Biochemist: The target is Mobilization protein from Pseudomonadota, possibly just one domain of it: MATLEQQLAELEQKTARLKDKIKKQDTAEKVVIGGMMLAYARKNPNNAKRLLELMQTELREQDLKRVQRAVSELNLVVGNAELASIGNHQGGNYANT

The starting antibody Fv, numbered sequentially along each chain, is: VH: EVKLLESGPGLVQPSQTLSLTCTVSGFSLTSYEVSWVRQPPGKGLEWIAAITGSGSTYYNSALKSRLSINRDTSKSQVFLKMNSLQTEDTAIYFCTRWSIRGQYQYWGPGTMVTVSS VL: DIQMTQSPPSLSASLGDKVTITCQASQDIYNNVAWYQQKPGKAPRQLIRYGRLLDLGTPSRFSGSGSGRDFSFSISNVASEDIASYYCLQNIYPSTFGAGTKLEIK

Computed backbone of the complex, before any changes:
């Protein structure tokens, strides 16, 4: 027969396993939502701009270091679209005058 | 309008502690990072310290043991302290604002610090 | 820490030339580089952010390119007002400048 101390150790081990499973599920959900948000931002410069503005006020500084590749990419999405709208299109507004 | 203005003692002696102030306007210190950059006469730019919107601090690795950056957000001021000054610390000291979209777009005019006996 | 190796340390150009300055990072910094112009007695002016995006008011004769570790900055049609020192900066903590390039005319 297992001692009361052995039974307690087994319950503590089972509890730790369940806590780890819950943590892994939480992490997986964050990855899916984060991936969705980045894809949404990449497709539309306005969404990229809004995400960057949110990062400016809400992103913790140590997390900024971790996401430098994404920040760089999103800035290029916004900046390229701004250059295209200024430099490349002399379109309908000028034609109507 | 975003503005930054440095102030400091001008002349200090070796071994003393340098105290510099960057006074900002047009933005909140809780939303934007402020950094210090120095330039010895005739030499290049050297990034030395930053304080983020959340109050975290970063330092140039070679100078870290002598540096402290702090702020008073209610007064819109950032403070830089440098201990154990040497003549090689003679430089113009600039403060500048960093942002995710703009990087270092805004600079103060700089303040000259001379370390001499 | 990330080192930025900037070259050349100085350039001599004629008016109307195209000049190119390079910076190499010691590790991948994606596009986290900016380029600065500094005239004597003045604060640096950011010309380019994120490797190639011109800041507002930067003349179109300035350009930047590259990604990863290797970056270039060019001035087309060099003018007398371009006499200055130029610096690259990487923006991953702790930030570091290149050593600078002094541009002279003639």
């Amino acid at each position: 027969m297992a001692t009361l101390e052995q039974q307690l150790a087994e319950l503590e081990q089972k509890t730790a396993r369940l806590k780890d499973k819950i943590k892994k599920q939480d992490t997986a959900e964050k990855v899916v939502i984060g991936g969705m948000m980045l894809a949404y931002a990449r497709k539309n410069p306005n969404n990229a701009k809004r995400l960057l503005e949110l990062m400016q006020t809400e992103l913790r500084e140590q997390d900024l270091k971790r996401v430098q590749r994404a920040v760089s990419e999103l800035n290029l999405v916004v900046g390229n679209a701004e250059l295209a709208s200024i430099g490349n299109h002399q379109g309908g507004n000028y034609a109507n005058t | 309008e975003v503005k930054l203005l440095e102030s400091g003692p001008g002349l200090v002696q070796p071994s003393q502690t340098l105290s510099l102030t960057c006074t900002v306007s047009g933005f909140s210190l809780t939303s934007y990072e402020v950094s210090w950059v120095r330039q010895p006469p005739g030499k290049g730019l050297e990034w030395i310290a930053a304080i983020t919107g959340s109050g975290s601090t970063y330092y140039n690795s070679a100078l870290k043991s002598r540096l402290s950056i702090n702020r008073d957000t209610s007064k819109s001021q950032v403070f830089l302290k440098m201990n154990s000054l040497q003549t090689e610390d003679t430089a113009i000291y600039f403060c500048t604002r960093w942002s995710i979209r703009g990087q270092y777009q805004y600079w103060g005019p700089g303040t000259m610090v001379t370390v001499s006996s | 820490d990330i080192q930025m190796t900037q070259s050349p340390p100085s350039l001599s150009a004629s008016l109307g030339d195209k000049v190119t300055i390079t910076c190499q990072a010691s590790q991948d910094i994606y596009n986290n580089v900016a380029w600065y112009q500094q005239k004597p007695g003045k604060a640096p002016r950011q010309l380019i952010r994120y490797g190639r995006l011109l800041d507002l008011g930067t003349p179109s004769r300035f350009s930047g390119s590259g990604s990863g570790r290797d970056f270039s900055f060019s001035i087309s049609n060099v003018a007398s007002e371009d006499i200055a020192s130029y610096y690259c900066l990487q923006n991953i903590y702790p930030s570091t400048f290149g050593a600078g390039t002094k541009l002279e005319i003639k």

Structural biologist: All structures and effects here are computed rather than measured, and come from comparing predicted interfaces.

Biochemist: What does heavy Ser56Arg/light Tyr30Asp do?

Structural biologist: Predicted binding is weaker. Light Tyr30, in CDR-L1, lies against target Gln68 and Arg69, which the shorter aspartate hardly reaches. Heavy Arg56, in CDR-H2, only grazes target Gln62, where serine had no stable contact. The pose shifts, and light Tyr50 loses its hydrogen bond to target Asn75. Losing the ring may be costly, but either mutation could be responsible.

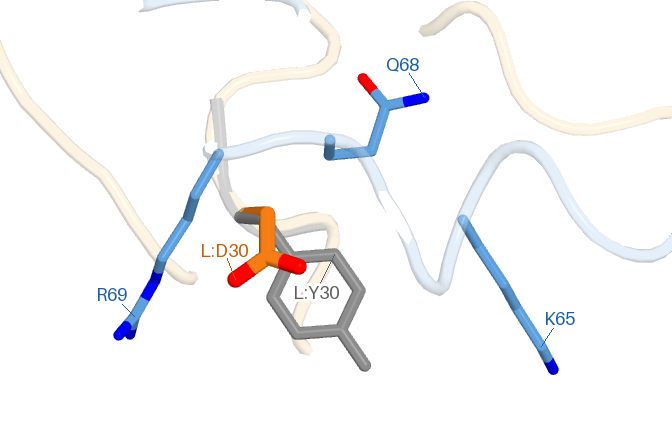
Light Tyr30Asp near target Lys65, Gln68 and Arg69, with the old binder laid onto the new pose, the old side chain gray, the new orange and target residues blue. These views use one predicted model apiece and draw its polar contacts as dashes; the text goes by what most predictions agree on, which may be fewer bonds.

Biochemist: And heavy Thr52Asp/Ser54Glu?

Structural biologist: It comes out far behind in the prediction, with no reliable pose. In the running best, both CDR-H2 residues meet target Glu61, threonine by packing and serine by a hydrogen bond. Adding carboxylates beside that glutamate plausibly causes repulsion.

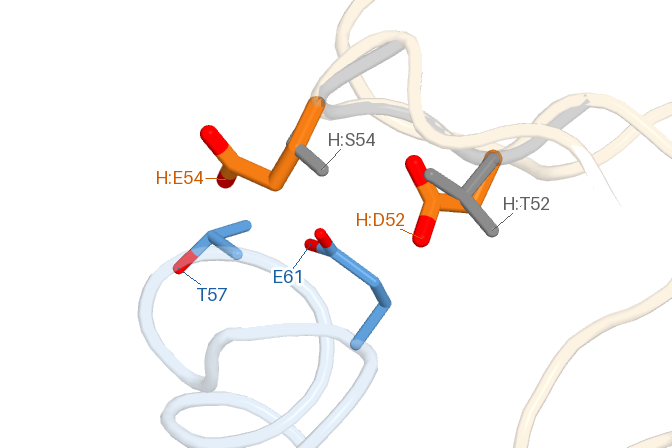
Heavy Thr52Asp/Ser54Glu laid onto the earlier pose, near target Thr57 and Glu61.

Biochemist: What about heavy Ser54Arg?

Structural biologist: Predicted binding is improved, and this becomes the running best. Serine's hydrogen bond to target Glu61 gives way to light contact along target Thr57 to Glu61, a stretch spanning a short loop. Heavy Ile100 also gains packing against target Leu52 and Val71. Longer reach may help, as may a positive charge near glutamates, though arginine forms no salt bridge here.

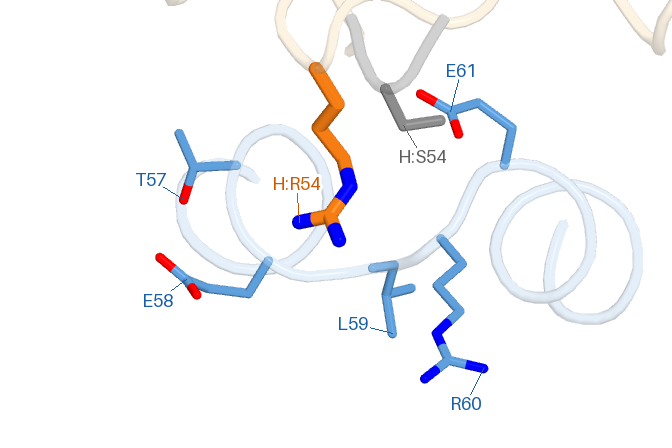
Heavy Ser54Arg beside target Thr57, Glu58, Leu59, Arg60 and Glu61.

Biochemist: How does heavy Ile100Pro/light Tyr30Trp fare?

Structural biologist: Predicted binding is much weaker, and the complex cannot be placed with confidence. Heavy Ile100, in CDR-H3, nestles against target Leu52, Gln56 and Val71, while its backbone hydrogen-bonds to target Gln56 and Asn75. Proline lacks a backbone NH and restricts the loop, so it could disrupt this arrangement. Tryptophan might also crowd target Gln68 and Arg69, where the tyrosine rests.

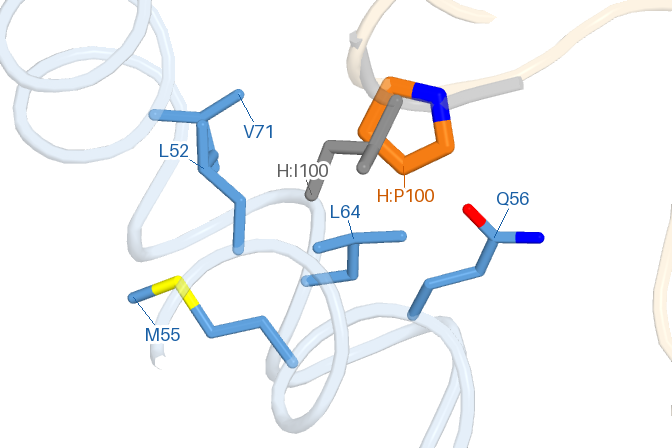
Heavy Ile100Pro among target Leu52, Met55, Gln56, Leu64 and Val71.

Biochemist: What happens with heavy Ser56Asp/light Leu53Phe?

Structural biologist: This variant comes out ahead in the prediction and is the new running best. In CDR-L2, phenylalanine keeps leucine's contacts with target Leu76 and Gly79 and extends to Leu83. A broad ring should suit that nonpolar helix face, where glycine leaves room. Heavy Asp56 hydrogen-bonds to the backbone of target Glu61, a residue serine also bonded to, and heavy Arg54 now bonds to the backbone of target Glu58. The mutations arrive together, so neither gets sole credit.

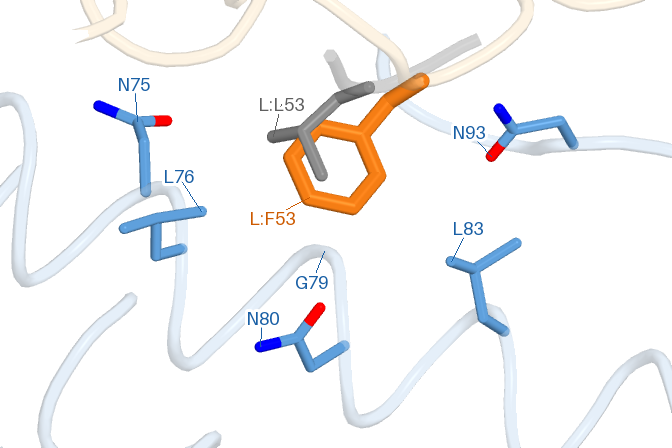
Light Leu53Phe with target Asn75, Leu76, Gly79, Asn80, Leu83 and Asn93.

Biochemist: And light Leu54Met/Leu56Val?

Structural biologist: Predicted binding is essentially unchanged, so the running best stands. These CDR-L2 residues face the target's C-terminal tail. Methionine keeps leucine's contact with target Asn93 and adds a backbone hydrogen bond to Ala95, while valine gives up target Tyr94 and skims Ala95 and Asn96. The changes may cancel, or the tail may matter little.

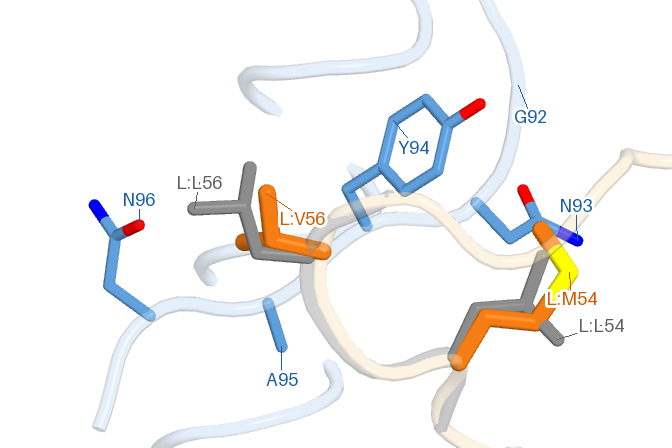
Light Leu54Met/Leu56Val beside target Gly92 to Asn96.

Biochemist: What does heavy Tyr106Ile change?

Structural biologist: The prediction puts it about level with the running best. Neither residue at this CDR-H3 position touches the target consistently, which probably explains why the ring is dispensable.

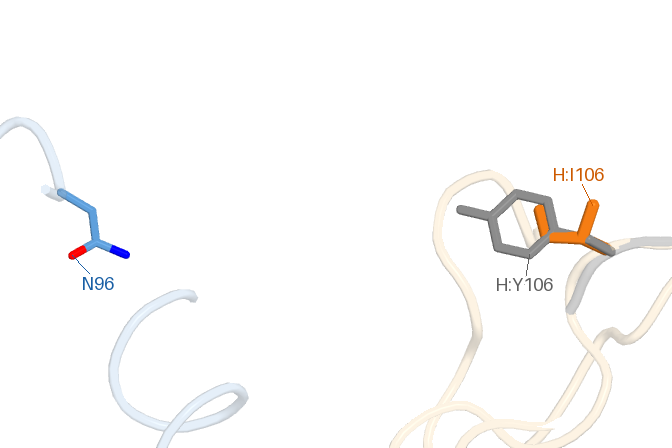
Heavy Tyr106Ile near target Asn96.

Biochemist: How about light Leu56Gln?

Structural biologist: Predicted binding stays about the same. The polar glutamine loses leucine's packing against target Tyr94 and finds no lasting replacement, suggesting that this tail contact contributes little.

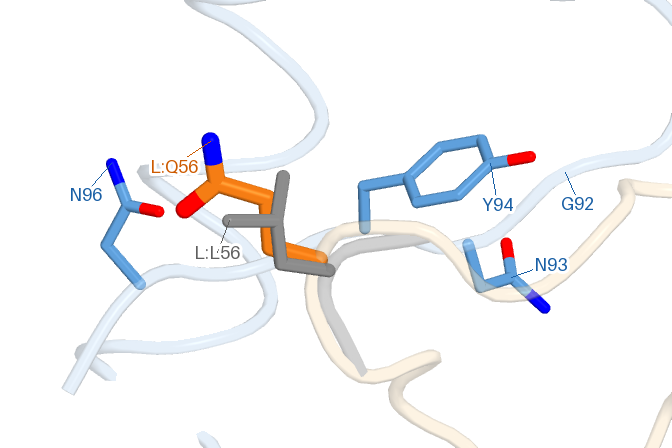
Light Leu56Gln near target Gly92, Asn93, Tyr94 and Asn96.

Biochemist: And heavy Arg54Tyr/light Tyr30Ser?

Structural biologist: Predicted binding is sharply reduced, and no dependable pose emerges. In the running best, heavy Arg54 bonds to the backbone of target Glu58 and leans on Arg60, while light Tyr30 covers target Gln68, Arg69 and Ser72. A rigid ring may fit the target's loop poorly, and serine is probably too small to cover the helix. Their effects cannot be separated.

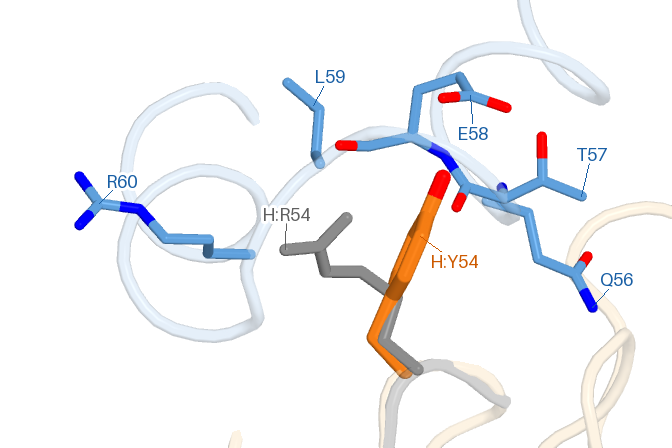
Heavy Arg54Tyr laid onto the earlier pose, beside target Gln56 to Arg60.

Biochemist: What about heavy Tyr106Phe?

Structural biologist: It makes no real difference to predicted binding. Phenylalanine just brushes target Asn96 and Thr97, where tyrosine had no persistent contact, so the hydroxyl seems unimportant.

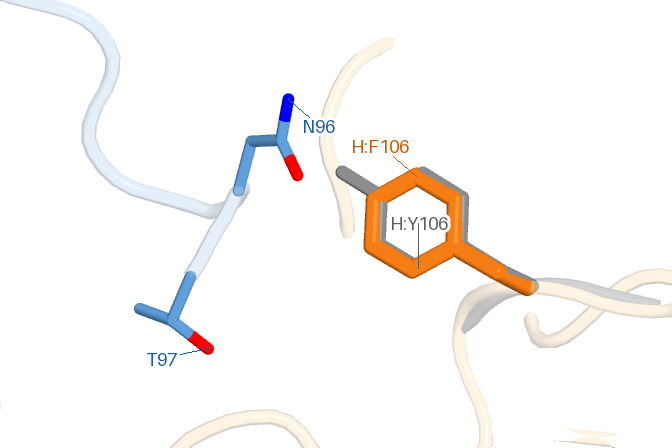
Heavy Tyr106Phe near target Asn96 and Thr97.

Biochemist: What does heavy Arg54Leu do?

Structural biologist: Predicted binding holds level, and arginine stays. Leucine loses the bond to the backbone of target Glu58, but packs against Glu58 and Arg60 and bonds to Arg60 through its own backbone. Heavy Asp56 also gains a salt bridge to target Arg60. Positive charge therefore seems optional at heavy position 54, and reaching the loop may be what counts.

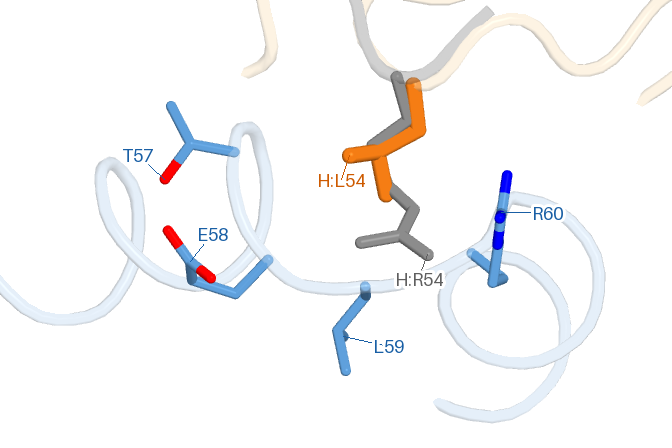
Heavy Arg54Leu beside target Thr57, Glu58, Leu59 and Arg60.

Biochemist: And heavy Thr52Tyr?

Structural biologist: It comes out neither ahead nor behind in the prediction. Tyrosine rests against target Glu61, which threonine by now scarcely reaches. There appears to be room for a ring, but the extra contact brings no clear benefit.

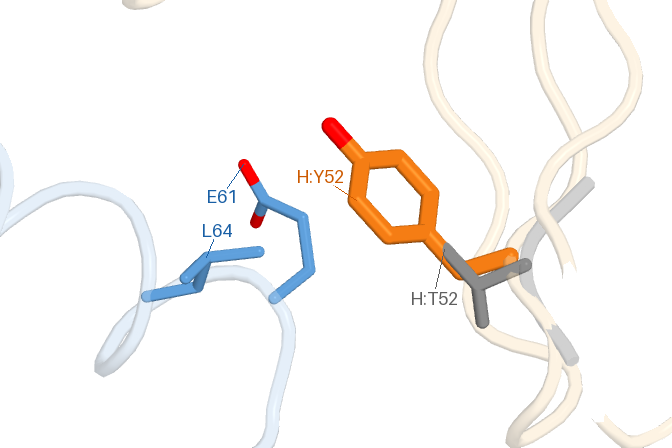
Heavy Thr52Tyr near target Glu61 and Leu64.

Biochemist: How does light Asp55Tyr compare?

Structural biologist: Predicted binding is about unchanged. This CDR-L2 aspartate has no regular target partner, whereas tyrosine reaches target Thr97. That terminal residue is probably too mobile to offer much grip.

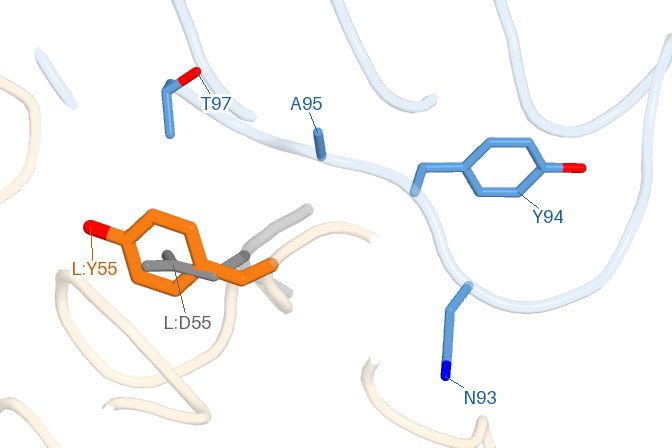
Light Asp55Tyr near target Asn93, Tyr94, Ala95 and Thr97.

Biochemist: What happens with heavy Gln103Leu/light Ile92Val?

Structural biologist: Predicted binding is stronger, making this the running best. Heavy position 103, in CDR-H3, has no stable target contact before or after, and valine in CDR-L3 sits against target Gln68 just as isoleucine did. Elsewhere, heavy Asp56 packs against target Glu61, and light Asn31 gains a backbone hydrogen bond to target Ser72 as light Asn32 loses its bond there. Similar shifts occur in neutral variants, so the contacts do not explain the gain.

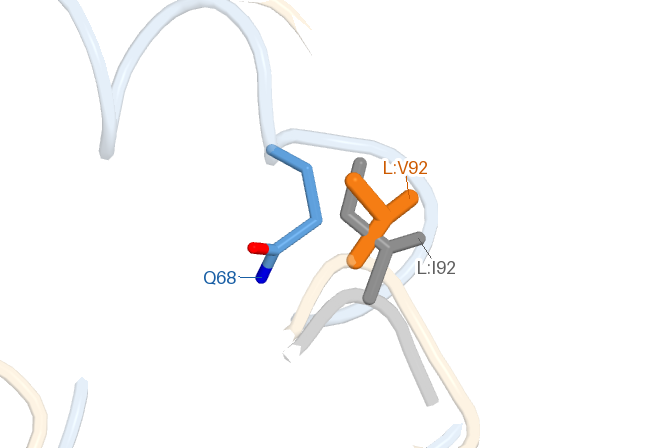
Light Ile92Val beside target Gln68.

Biochemist: And light Asn31His/Asn91Thr?

Structural biologist: The prediction shows little change. In CDR-L1, histidine preserves asparagine's hydrogen bonds to target Ser72 and its contact with Leu76, so either polar side chain seems to serve. In CDR-L3, threonine is as marginal against target Gln68 as asparagine was.

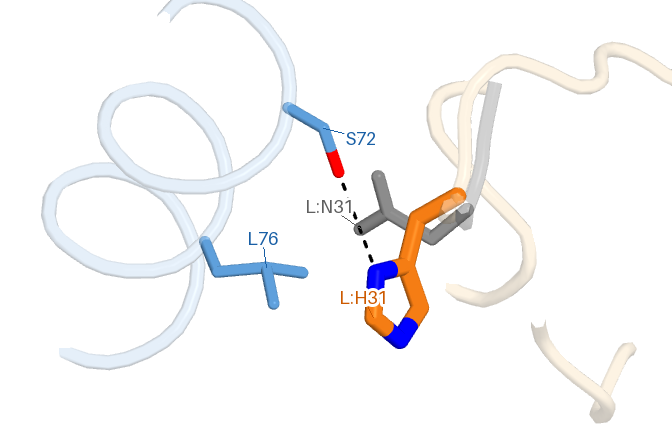
Light Asn31His beside target Ser72 and Leu76.

Biochemist: What about heavy Ser31Lys?

Structural biologist: Predicted binding is much the same. This CDR-H1 residue hydrogen-bonds to target Gln56 through its backbone, which lysine does too, so the side chain probably matters little.

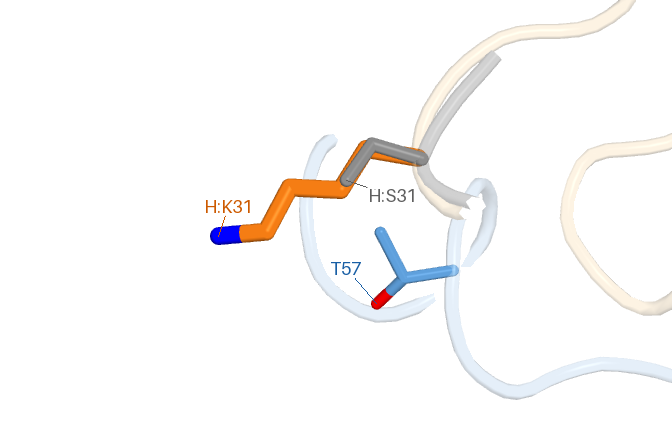
Heavy Ser31Lys near target Thr57.

Biochemist: And heavy Asp56Trp?

Structural biologist: It comes out roughly even in the prediction and is not kept. Tryptophan trades aspartate's contacts with target Glu61 for packing along Glu58, Leu59 and Arg60. Heavy Arg54 switches to a salt bridge with target Glu58, but heavy Glu33 now lies near the like-charged target Glu61. Gains and losses appear to balance.

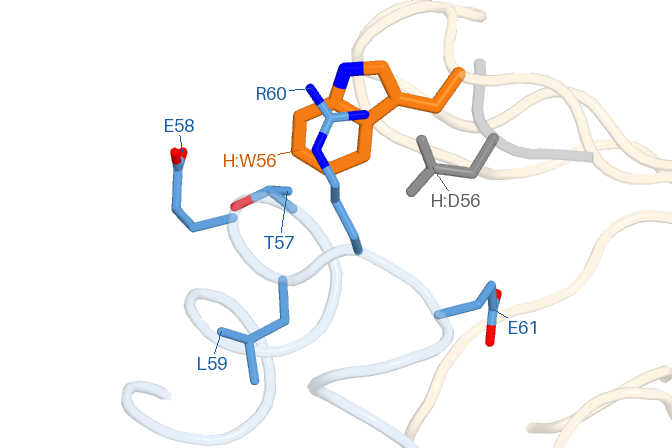
Heavy Asp56Trp beside target Thr57 to Glu61.

Biochemist: Which design is best overall?

Structural biologist: The one carrying heavy Ser54Arg/Ser56Asp/Gln103Leu and light Leu53Phe/Ile92Val. It comes out far ahead of the start in the prediction, with moderate confidence in the interface. Its sequence is: VH: EVKLLESGPGLVQPSQTLSLTCTVSGFSLTSYEVSWVRQPPGKGLEWIAAITGRGDTYYNSALKSRLSINRDTSKSQVFLKMNSLQTEDTAIYFCTRWSIRGLYQYWGPGTMVTVSS VL: DIQMTQSPPSLSASLGDKVTITCQASQDIYNNVAWYQQKPGKAPRQLIRYGRFLDLGTPSRFSGSGSGRDFSFSISNVASEDIASYYCLQNVYPSTFGAGTKLEIK

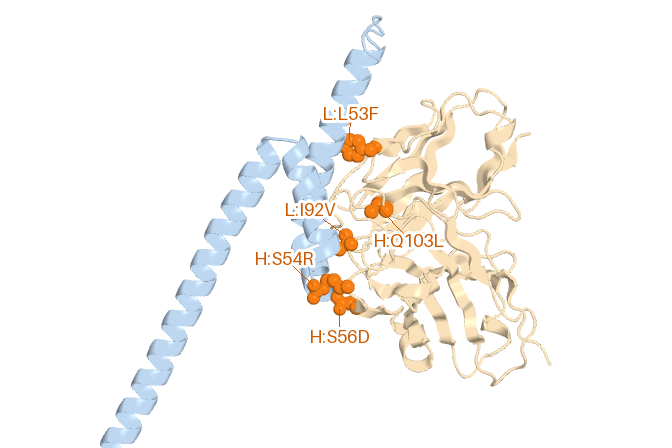
The final complex, with the target pale blue, the binder pale orange and side chains that differ from the start as orange spheres.

Biochemist: So what does this target want from a binder?

Structural biologist: The predictions favor a CDR-H3 seated against the target's helices. Heavy Trp98 and Ile100 supply nonpolar bulk against target Leu52, Gln56, Leu64 and Val71, and the isoleucine's backbone bonds to target Gln56 and Asn75. Heavy Arg101 and light Arg49 pair with target Glu82, although these arginines and the tryptophan are never varied.

Along the target helix from Gln68 to Leu83, the favored design has tyrosine at light 30, hydrogen-bonding side chains at light 31, 32, 50 and 52, a branched nonpolar residue at light 92, and phenylalanine at light 53. Beside the target's short loop, arginine or leucine at heavy 54 is favored, with arginine's gain over serine the only improvement traced to a single mutation. Heavy 56 accepts aspartate or tryptophan.

The predictions argue against acids at heavy 52 and 54 together, proline at heavy 100, and replacing light Tyr30, though each warning rests on paired mutations. Extra contact with the target's tail brings no predicted gain.